A phenylalanine on a β-strand, with a valine, a threonine and a proline from neighbouring loops around it, marks the binding site on this F5/8 type C domain-containing protein from Spizellomycetales. The binder is a helical miniprotein of 75 residues that meets the site mainly through helices 1 and 3. All structures and binding outcomes here are computational predictions, not experimental measurements.

Target sequence: MPAQENLALASAGAKISMATSWHLVHKAENTIDSNNKTFWVTTGLFPHELILTLPQVVTVRKIIITSMKVARWTVESSVAEKPQLFEPFTEQDVEDADQSIQTVTLLSSNPETLARHLRLIIAKGHAPFTSVHKVIVYGDPVSSAG

Starting binder sequence: SLRERVRPYLYIKINIYLAANGEDDFTEEDEEAVDELEEIFEEAVEERERREGDPDLSDSTFVELLDEIYEKYIQ

Folding the sequences together gives this model.
Amino acid sequence: MPAQENLALASAGAKISMATSWHLVHKAENTIDSNNKTFWVTTGLFPHELILTLPQVVTVRKIIITSMKVARWTVESSVAEKPQLFEPFTEQDVEDADQSIQTVTLLSSNPETLARHLRLIIAKGHAPFTSVHKVIVYGDPVSSAG
Amino acid sequence: SLRERVRPYLYIKINIYLAANGEDDFTEEDEEAVDELEEIFEEAVEERERREGDPDLSDSTFVELLDEIYEKYIQ
Repeated sequence: MPAQENLALASAGAKISMATSWHLVHKAENTIDSNNKTFWVTTGLFPHELILTLPQVVTVRKIIITSMKVARWTVESSVAEKPQLFEPFTEQDVEDADQSIQTVTLLSSNPETLARHLRLIIAKGHAPFTSVHKVIVYGDPVSSAG
Repeated sequence: SLRERVRPYLYIKINIYLAANGEDDFTEEDEEAVDELEEIFEEAVEERERREGDPDLSDSTFVELLDEIYEKYIQ
């Protein structure tokens, strides 16, 4: 079966519009680079967030995030041209996987939710540092022909 | 504190290494490496305190120091 296309790749035109914590090497853009050796590390106080901007408006079917030590994700979405006017999308507690990588699937409570921007908020962590390794977005671009 | 940050950060580094190499189990040897790296980090911070008199590190400096220690360790 053909694989779903990840809409959250920098090579496909996605970008990180904002991150509240930043490290020169372990930067937030690493979450959308398809390189399994890179990651974003959060520094400072919770909450931490990044804004993922997609190249077009999409219906978001699911978001898959690999991370460590995240305790709670809160996600908001926006269809505005600029990353503003965010509305609630979903939220989910995440179990501590101790020394292991967490894989979290986030589903919209409303399957018709449109997004141009996704605000991904680490509301709590299981440790003072958390990492986000990859963010994957599956969904369907909105088209007048479709 | 700095000590409360060290072990979780080292777990992140080791798991990136394991995932990149197709390994999925954190072993006793990995936990021993965390213990040893923690000791090396503590000695490095104590040495810095003796020279400069300021033991507190920003998060960015903390990450840089641990990255350097980790990279030397895995060589």

Each mutant is built on, and compared with, the best design so far, called the reference. At first this is the starting binder.

The first mutant is I12→W/A20→K, both in helix 1. Binder I12 lies against target F39, M68 and S131, and A20 touches target K37. The mutant is far inferior by the score, and the model cannot place it reliably on the target. Tryptophan may be too large for the space at position 12, or the new lysine may repel K37; the two effects cannot be separated.

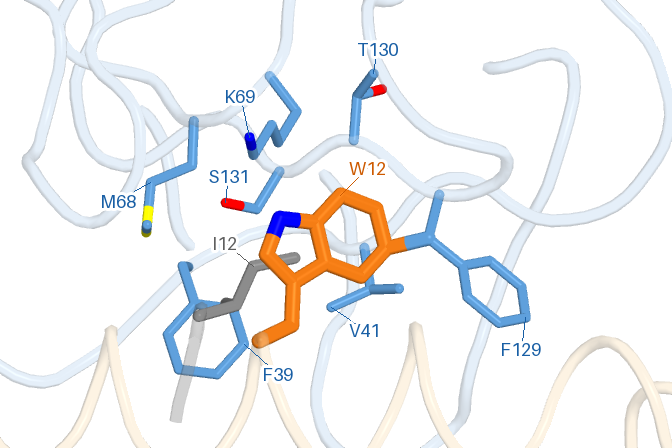
I12→W near target F39, M68 and S131, with the old side chain in gray, the new one in orange and target residues in blue. These views use one predicted model apiece and draw its polar contacts as dashes; the text counts only contacts that most of the models share.

The mutation R5→T shortens a helix 1 side chain that rests on target P128 and F129. Predicted affinity decreases. Threonine still touches both residues, so the contacts alone do not explain the loss, though the long arginine may cover their nonpolar surfaces better.

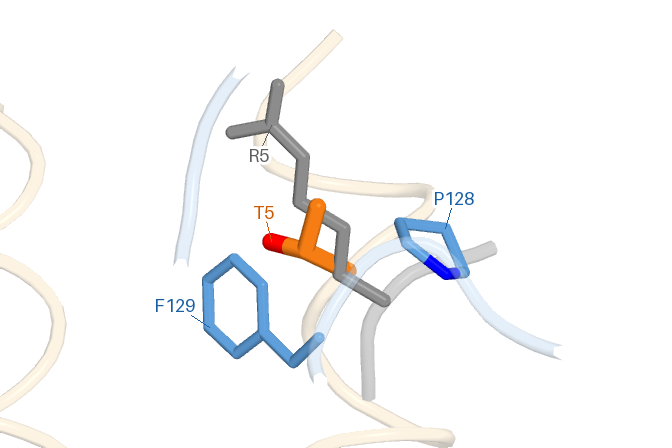
R5→T with target P128 and F129.

Binder N15, in helix 1, contacts target M68 and I101 and hydrogen-bonds to the backbone of Q99. The mutant N15→A outperforms the reference in silico and replaces it. Alanine retains only the contact with M68. Its strong helix propensity, and the removal of a polar amide from beside nonpolar side chains, probably outweigh the lost hydrogen bond.

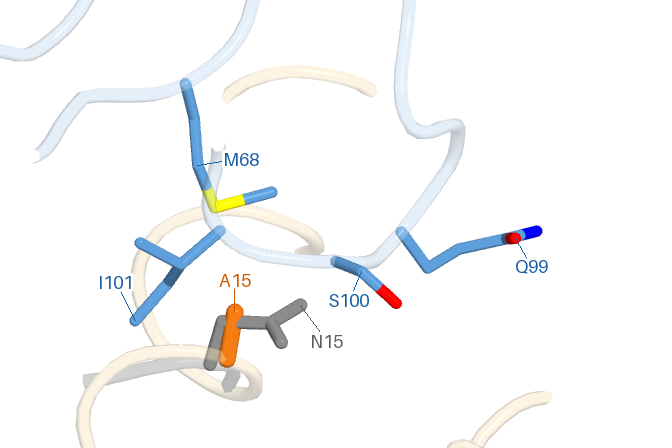
N15→A with target M68, Q99, S100 and I101.

Next comes I16→T, at the neighbouring position, where the isoleucine sits against target K37, F39 and H133. Predicted affinity increases greatly, and the mutation is carried forward. Threonine keeps the same partners, while binder Y9 loses a contact with target F129. A smaller side chain bearing a hydroxyl plausibly fits better between a lysine and a histidine, with its methyl group still available for nonpolar contact.

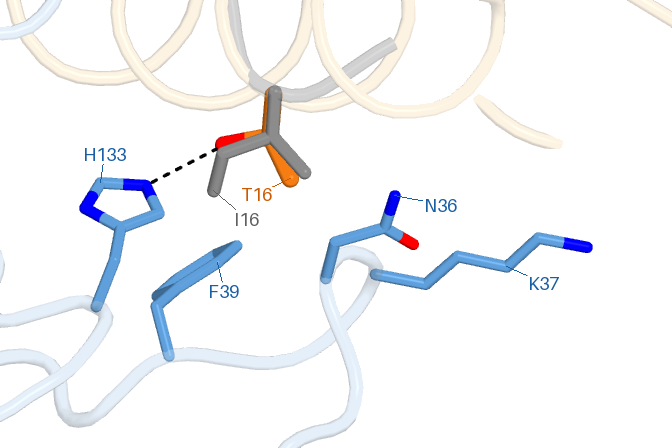
I16→T with target N36, K37, F39 and H133.

In helix 3, V63→F enlarges a residue that touches target H23 and F129. The modelled interface deteriorates sharply. The ring reaches target V41 and T43 as well, but binder I12 loses contact with T130 and binder D59 with F129. The added bulk seems to push other parts of the binder out of place, so a residue can gain neighbours at the expense of the whole.

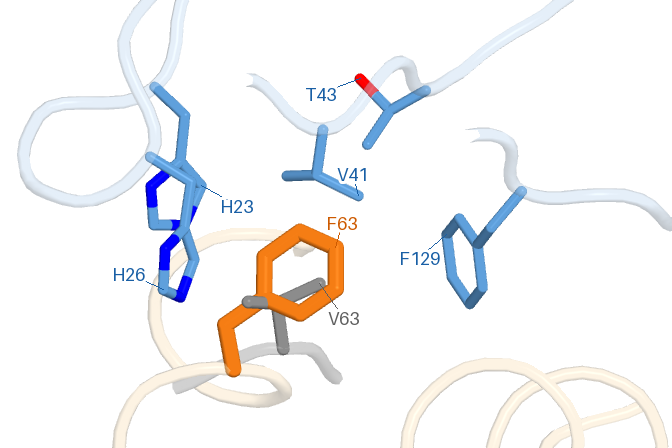
V63→F with target H23, H26, V41, T43 and F129.

Binder F26, in the loop after helix 1, leans on target Q99. The mutation F26→L is expected to reduce affinity. Leucine still reaches Q99, but may offer the glutamine a poorer surface than a flat ring does.

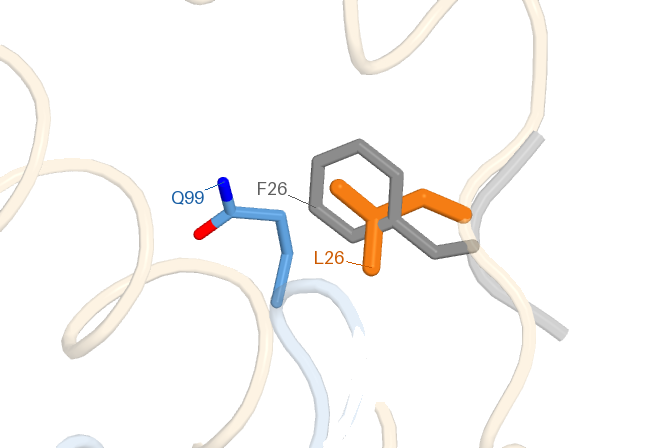
F26→L with target Q99.

S60→T adds a methyl group to a helix 3 residue that only grazes target H23. The score is essentially unchanged, and the reference stands. Threonine makes the same marginal contact, which suggests that the extra methyl has little to interact with.

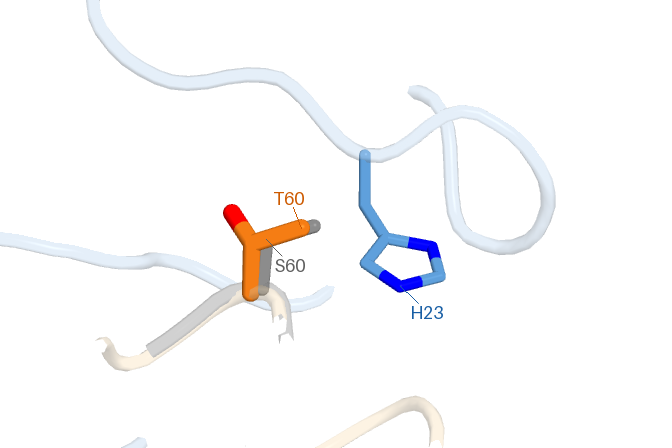
S60→T with target H23.

The mutant Y11→L/A15→Q alters two helix 1 residues, the tyrosine lying on target Q99 and the alanine on M68. It underperforms badly in silico. Leucine keeps the Q99 contact, glutamine extends beyond M68 to S100 and I101, and binder Y9 regains target F129. Restoring an amide at position 15 could undo the advantage of alanine, but the leucine may be just as responsible.

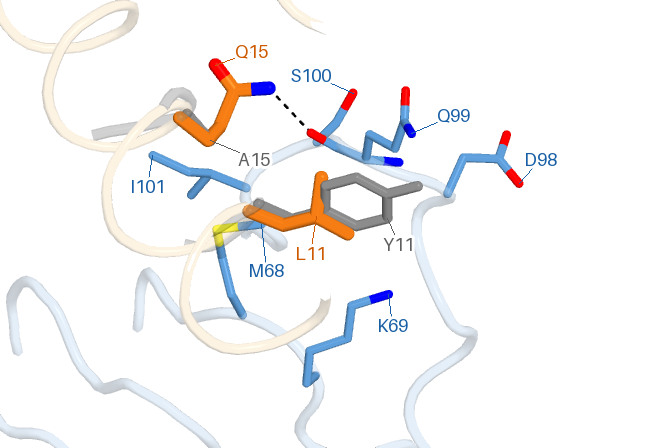
Y11→L/A15→Q with target M68, K69, D98, Q99, S100 and I101.

In R5→L/D67→L, leucines replace the arginine over target P128 and F129 and the helix 3 aspartate that hydrogen-bonds to target H26. The mutant is far inferior by the score, and no dependable binding arrangement emerges. Leucine cannot form that hydrogen bond, which may be part of the reason, although the earlier threonine mutant shows that losing R5 can be costly by itself.

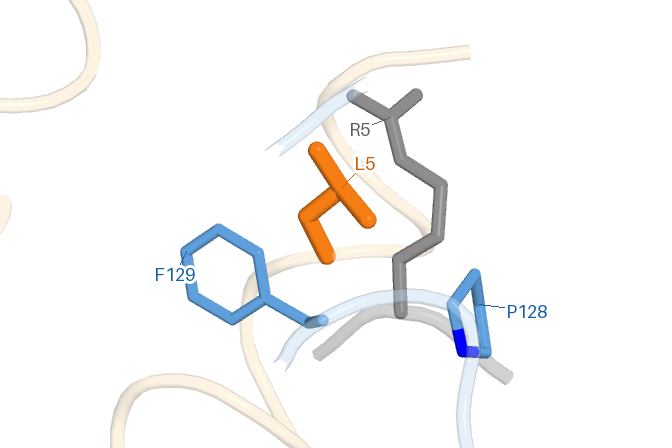
R5→L with target P128 and F129.

E4→I/D67→L combines the same aspartate replacement with a mutation in helix 1, where E4 makes only glancing contact with target P128. Predicted affinity decreases steeply, and the binder's position is again uncertain. Because R5 is intact and E4 is peripheral, suspicion falls on D67→L, though this mutation is not tested alone.

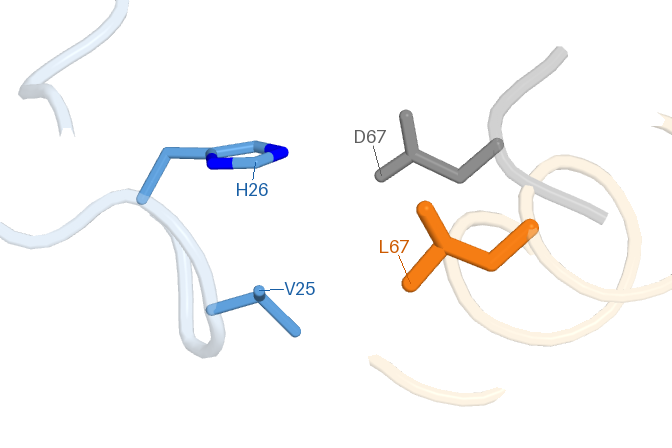
D67→L with target V25 and H26.

F26→M puts a flexible side chain in place of the loop phenylalanine beside target Q99. This mutant underperforms the reference in silico. Methionine preserves the contact, as leucine does. The two results together suggest that hydrophobicity is not enough and that the ring matters, either against Q99 or in supporting the binder's own loop.

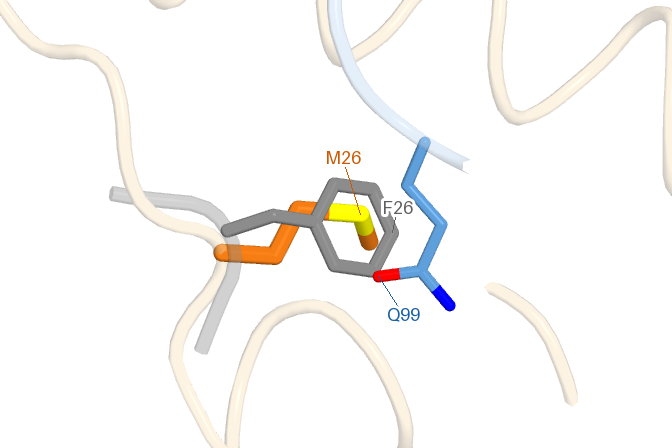
F26→M with target Q99.

The mutation T16→M lengthens the residue held among target K37, F39 and H133. It is expected to reduce affinity substantially. Methionine touches the same residues as threonine and isoleucine, so the identity of the partners does not distinguish them. The preference for threonine over both larger, nonpolar residues points to a confined and partly polar space.

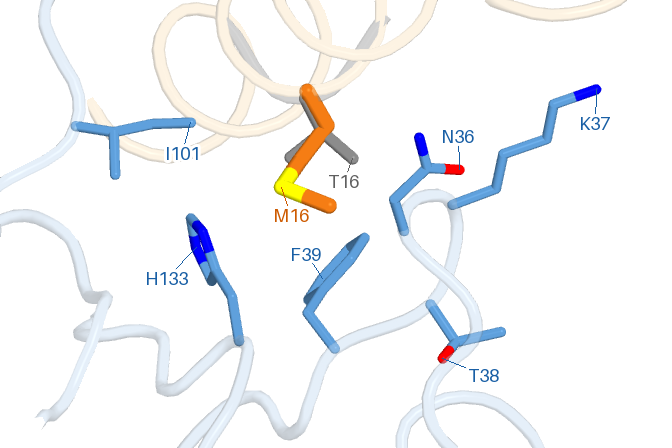
T16→M with target N36, K37, T38, F39, I101 and H133.

Y11→E/F62→V replaces two aromatic residues, the tyrosine against target Q99 and the helix 3 phenylalanine against target F129. The modelled interface improves, and this mutant becomes the reference. E11 forms a salt bridge with target K69 and both touches and hydrogen-bonds to Q99, although it also approaches the negatively charged D98. V62 stays on F129, binder Y9 regains F129, and binder I12 gains K69. The new polar interactions are a likely source of the gain, but the smaller valine may also let the helices settle more closely.

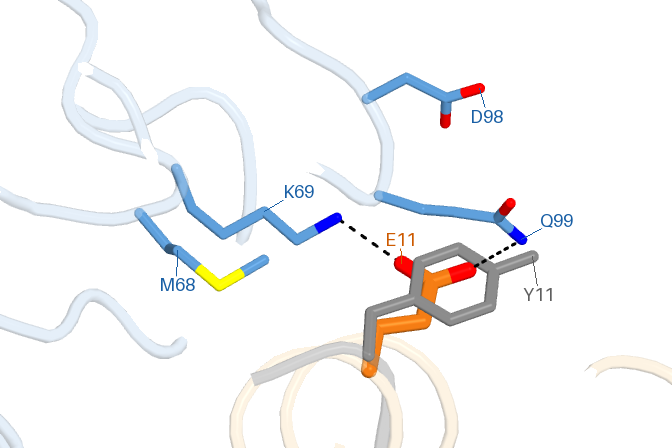
Y11→E with target M68, K69, D98 and Q99.

The mutant Y9→W/D59→S involves both main helices. Y9 hydrogen-bonds to target H26 and contacts F39, V41 and F129, while D59 touches T43 and F129 and hydrogen-bonds to the backbone of G44. Predicted affinity decreases markedly. The new side chains keep the same neighbours apart from G44, but both hydrogen bonds disappear. Crowding by tryptophan, the shorter reach of serine, or both could be responsible.

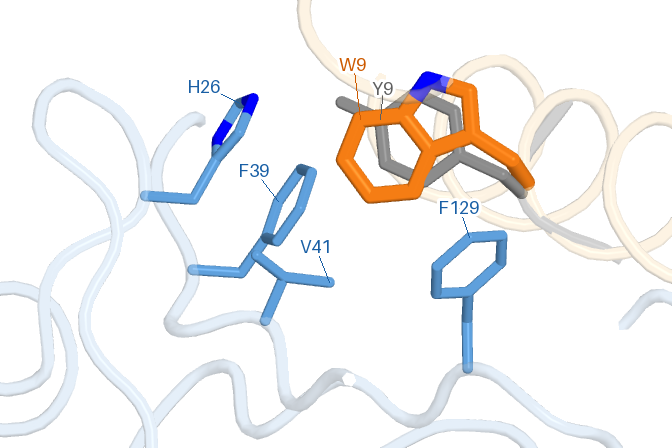
Y9→W with target H26, F39, V41 and F129.

D59→E keeps the charge of the residue beside target T43, G44 and F129 but lengthens it by a methylene group. The result is inferior by the score. Glutamate retains those interactions, including the backbone hydrogen bond, yet binder V62 loses contact with F129. The longer side chain may hold this part of helix 3 a little away from the target.

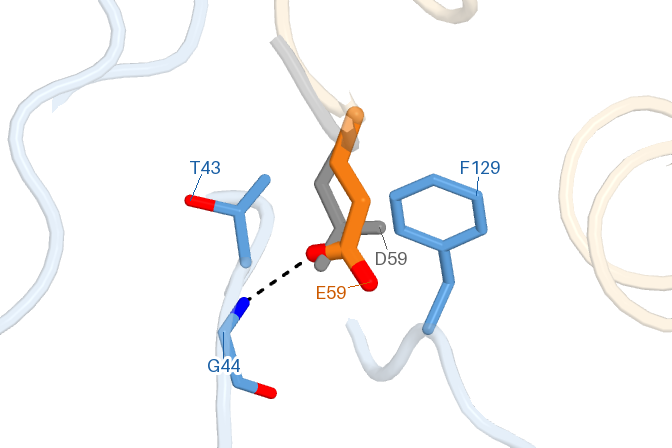
D59→E with target T43, G44 and F129.

In E11→L/I12→T, the glutamate paired with target K69 and Q99 is replaced along with the isoleucine that now contacts target F39, M68, K69, F129, T130 and S131. The modelled interface deteriorates severely. Leucine touches Q99 without a salt bridge or hydrogen bond, and threonine reaches only F39 and M68. Binder A15 gains a contact with target I101, apparently too little to compensate. Either the lost polar interactions or the underfilled space at position 12 could account for the decline.

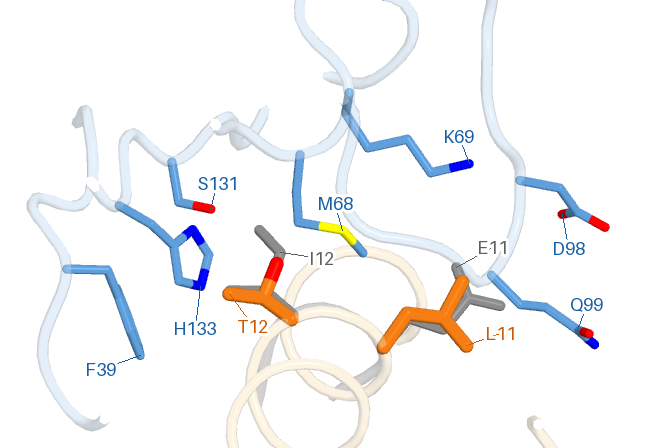
E11→L/I12→T with target F39, M68, K69, D98, Q99, S131 and H133.

Y9→F removes the hydroxyl that hydrogen-bonds to target H26 and leaves the ring that lies on F39, V41 and F129. Predicted affinity holds about level, so the reference keeps its tyrosine. Phenylalanine touches all of these residues, and binder D67 gains a packing contact with H26. The ring therefore appears to matter more than the hydrogen bond.

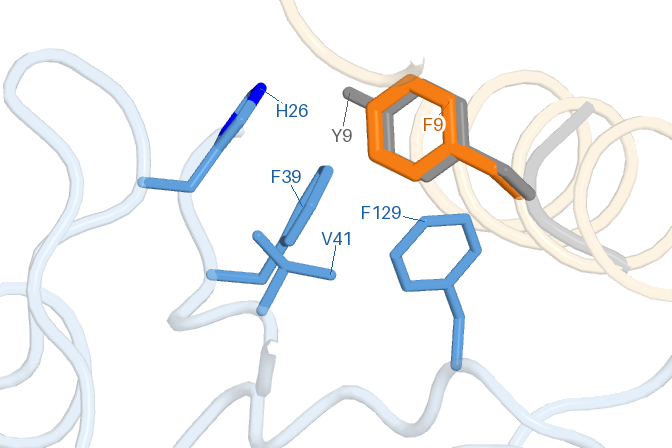
Y9→F with target H26, F39, V41 and F129.

The mutation E64→D shortens a helix 3 residue that just brushes target H23. The mutant performs about as well as the reference in silico and is not adopted. Aspartate forms a hydrogen bond to H23, but a bond at the edge of an interface probably gains little over the bonds to water that it replaces.

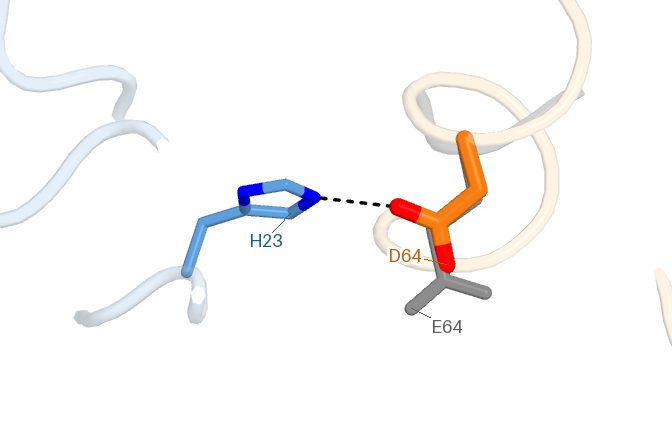
E64→D with target H23.

The best design overall carries Y11→E/N15→A/I16→T/F62→V. It is far superior to the starting binder by the score, and its interface is predicted with confidence.

Final binder sequence: SLRERVRPYLEIKIATYLAANGEDDFTEEDEEAVDELEEIFEEAVEERERREGDPDLSDSTVVELLDEIYEKYIQ

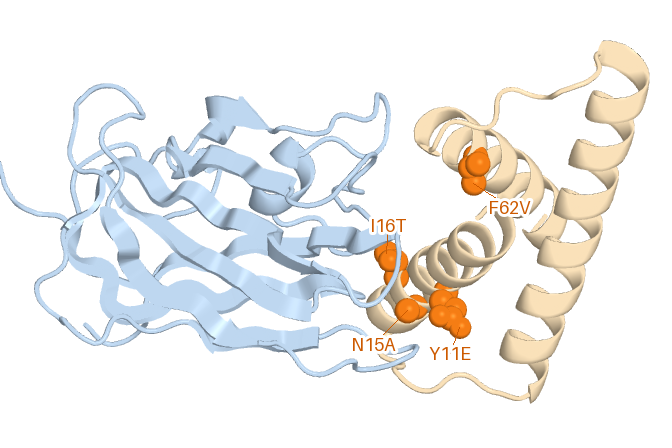
The final complex, with the target in pale blue, the binder in pale orange and the side chains that differ from the start as orange spheres.

For this target, the predictions favor closely fitted nonpolar side chains over the patch formed by F39, V41, M68 and F129. On the binder, that means tyrosine or phenylalanine at position 9, isoleucine at 12, and valine rather than a ring at 63. Valine also serves at 62, though it is tested only together with glutamate at 11. Further along helix 1, small residues are preferred: alanine at 15 against target M68, and threonine at 16 among K37, F39 and H133.

Around this centre, the favored binder has glutamate at 11 for target K69 and Q99, phenylalanine at 26 beside Q99, and arginine at 5 over P128 and F129. Aspartate at 59 reaches the backbone of target G44, and aspartate at 67, on less direct evidence, is worth keeping for H26. Conservative mutations at positions 60 and 64, near target H23, make little predicted difference.

The clearest things to avoid in these models are added bulk at binder positions 16 and 63, a longer acid at 59, and loss of the ring at 26 or the arginine at 5. Paired mutations also argue for caution with tryptophan at 9 or 12 and with leucine at 11 or 67. Throughout, the predictions favor a side chain that fits its space over one that simply touches more of the target.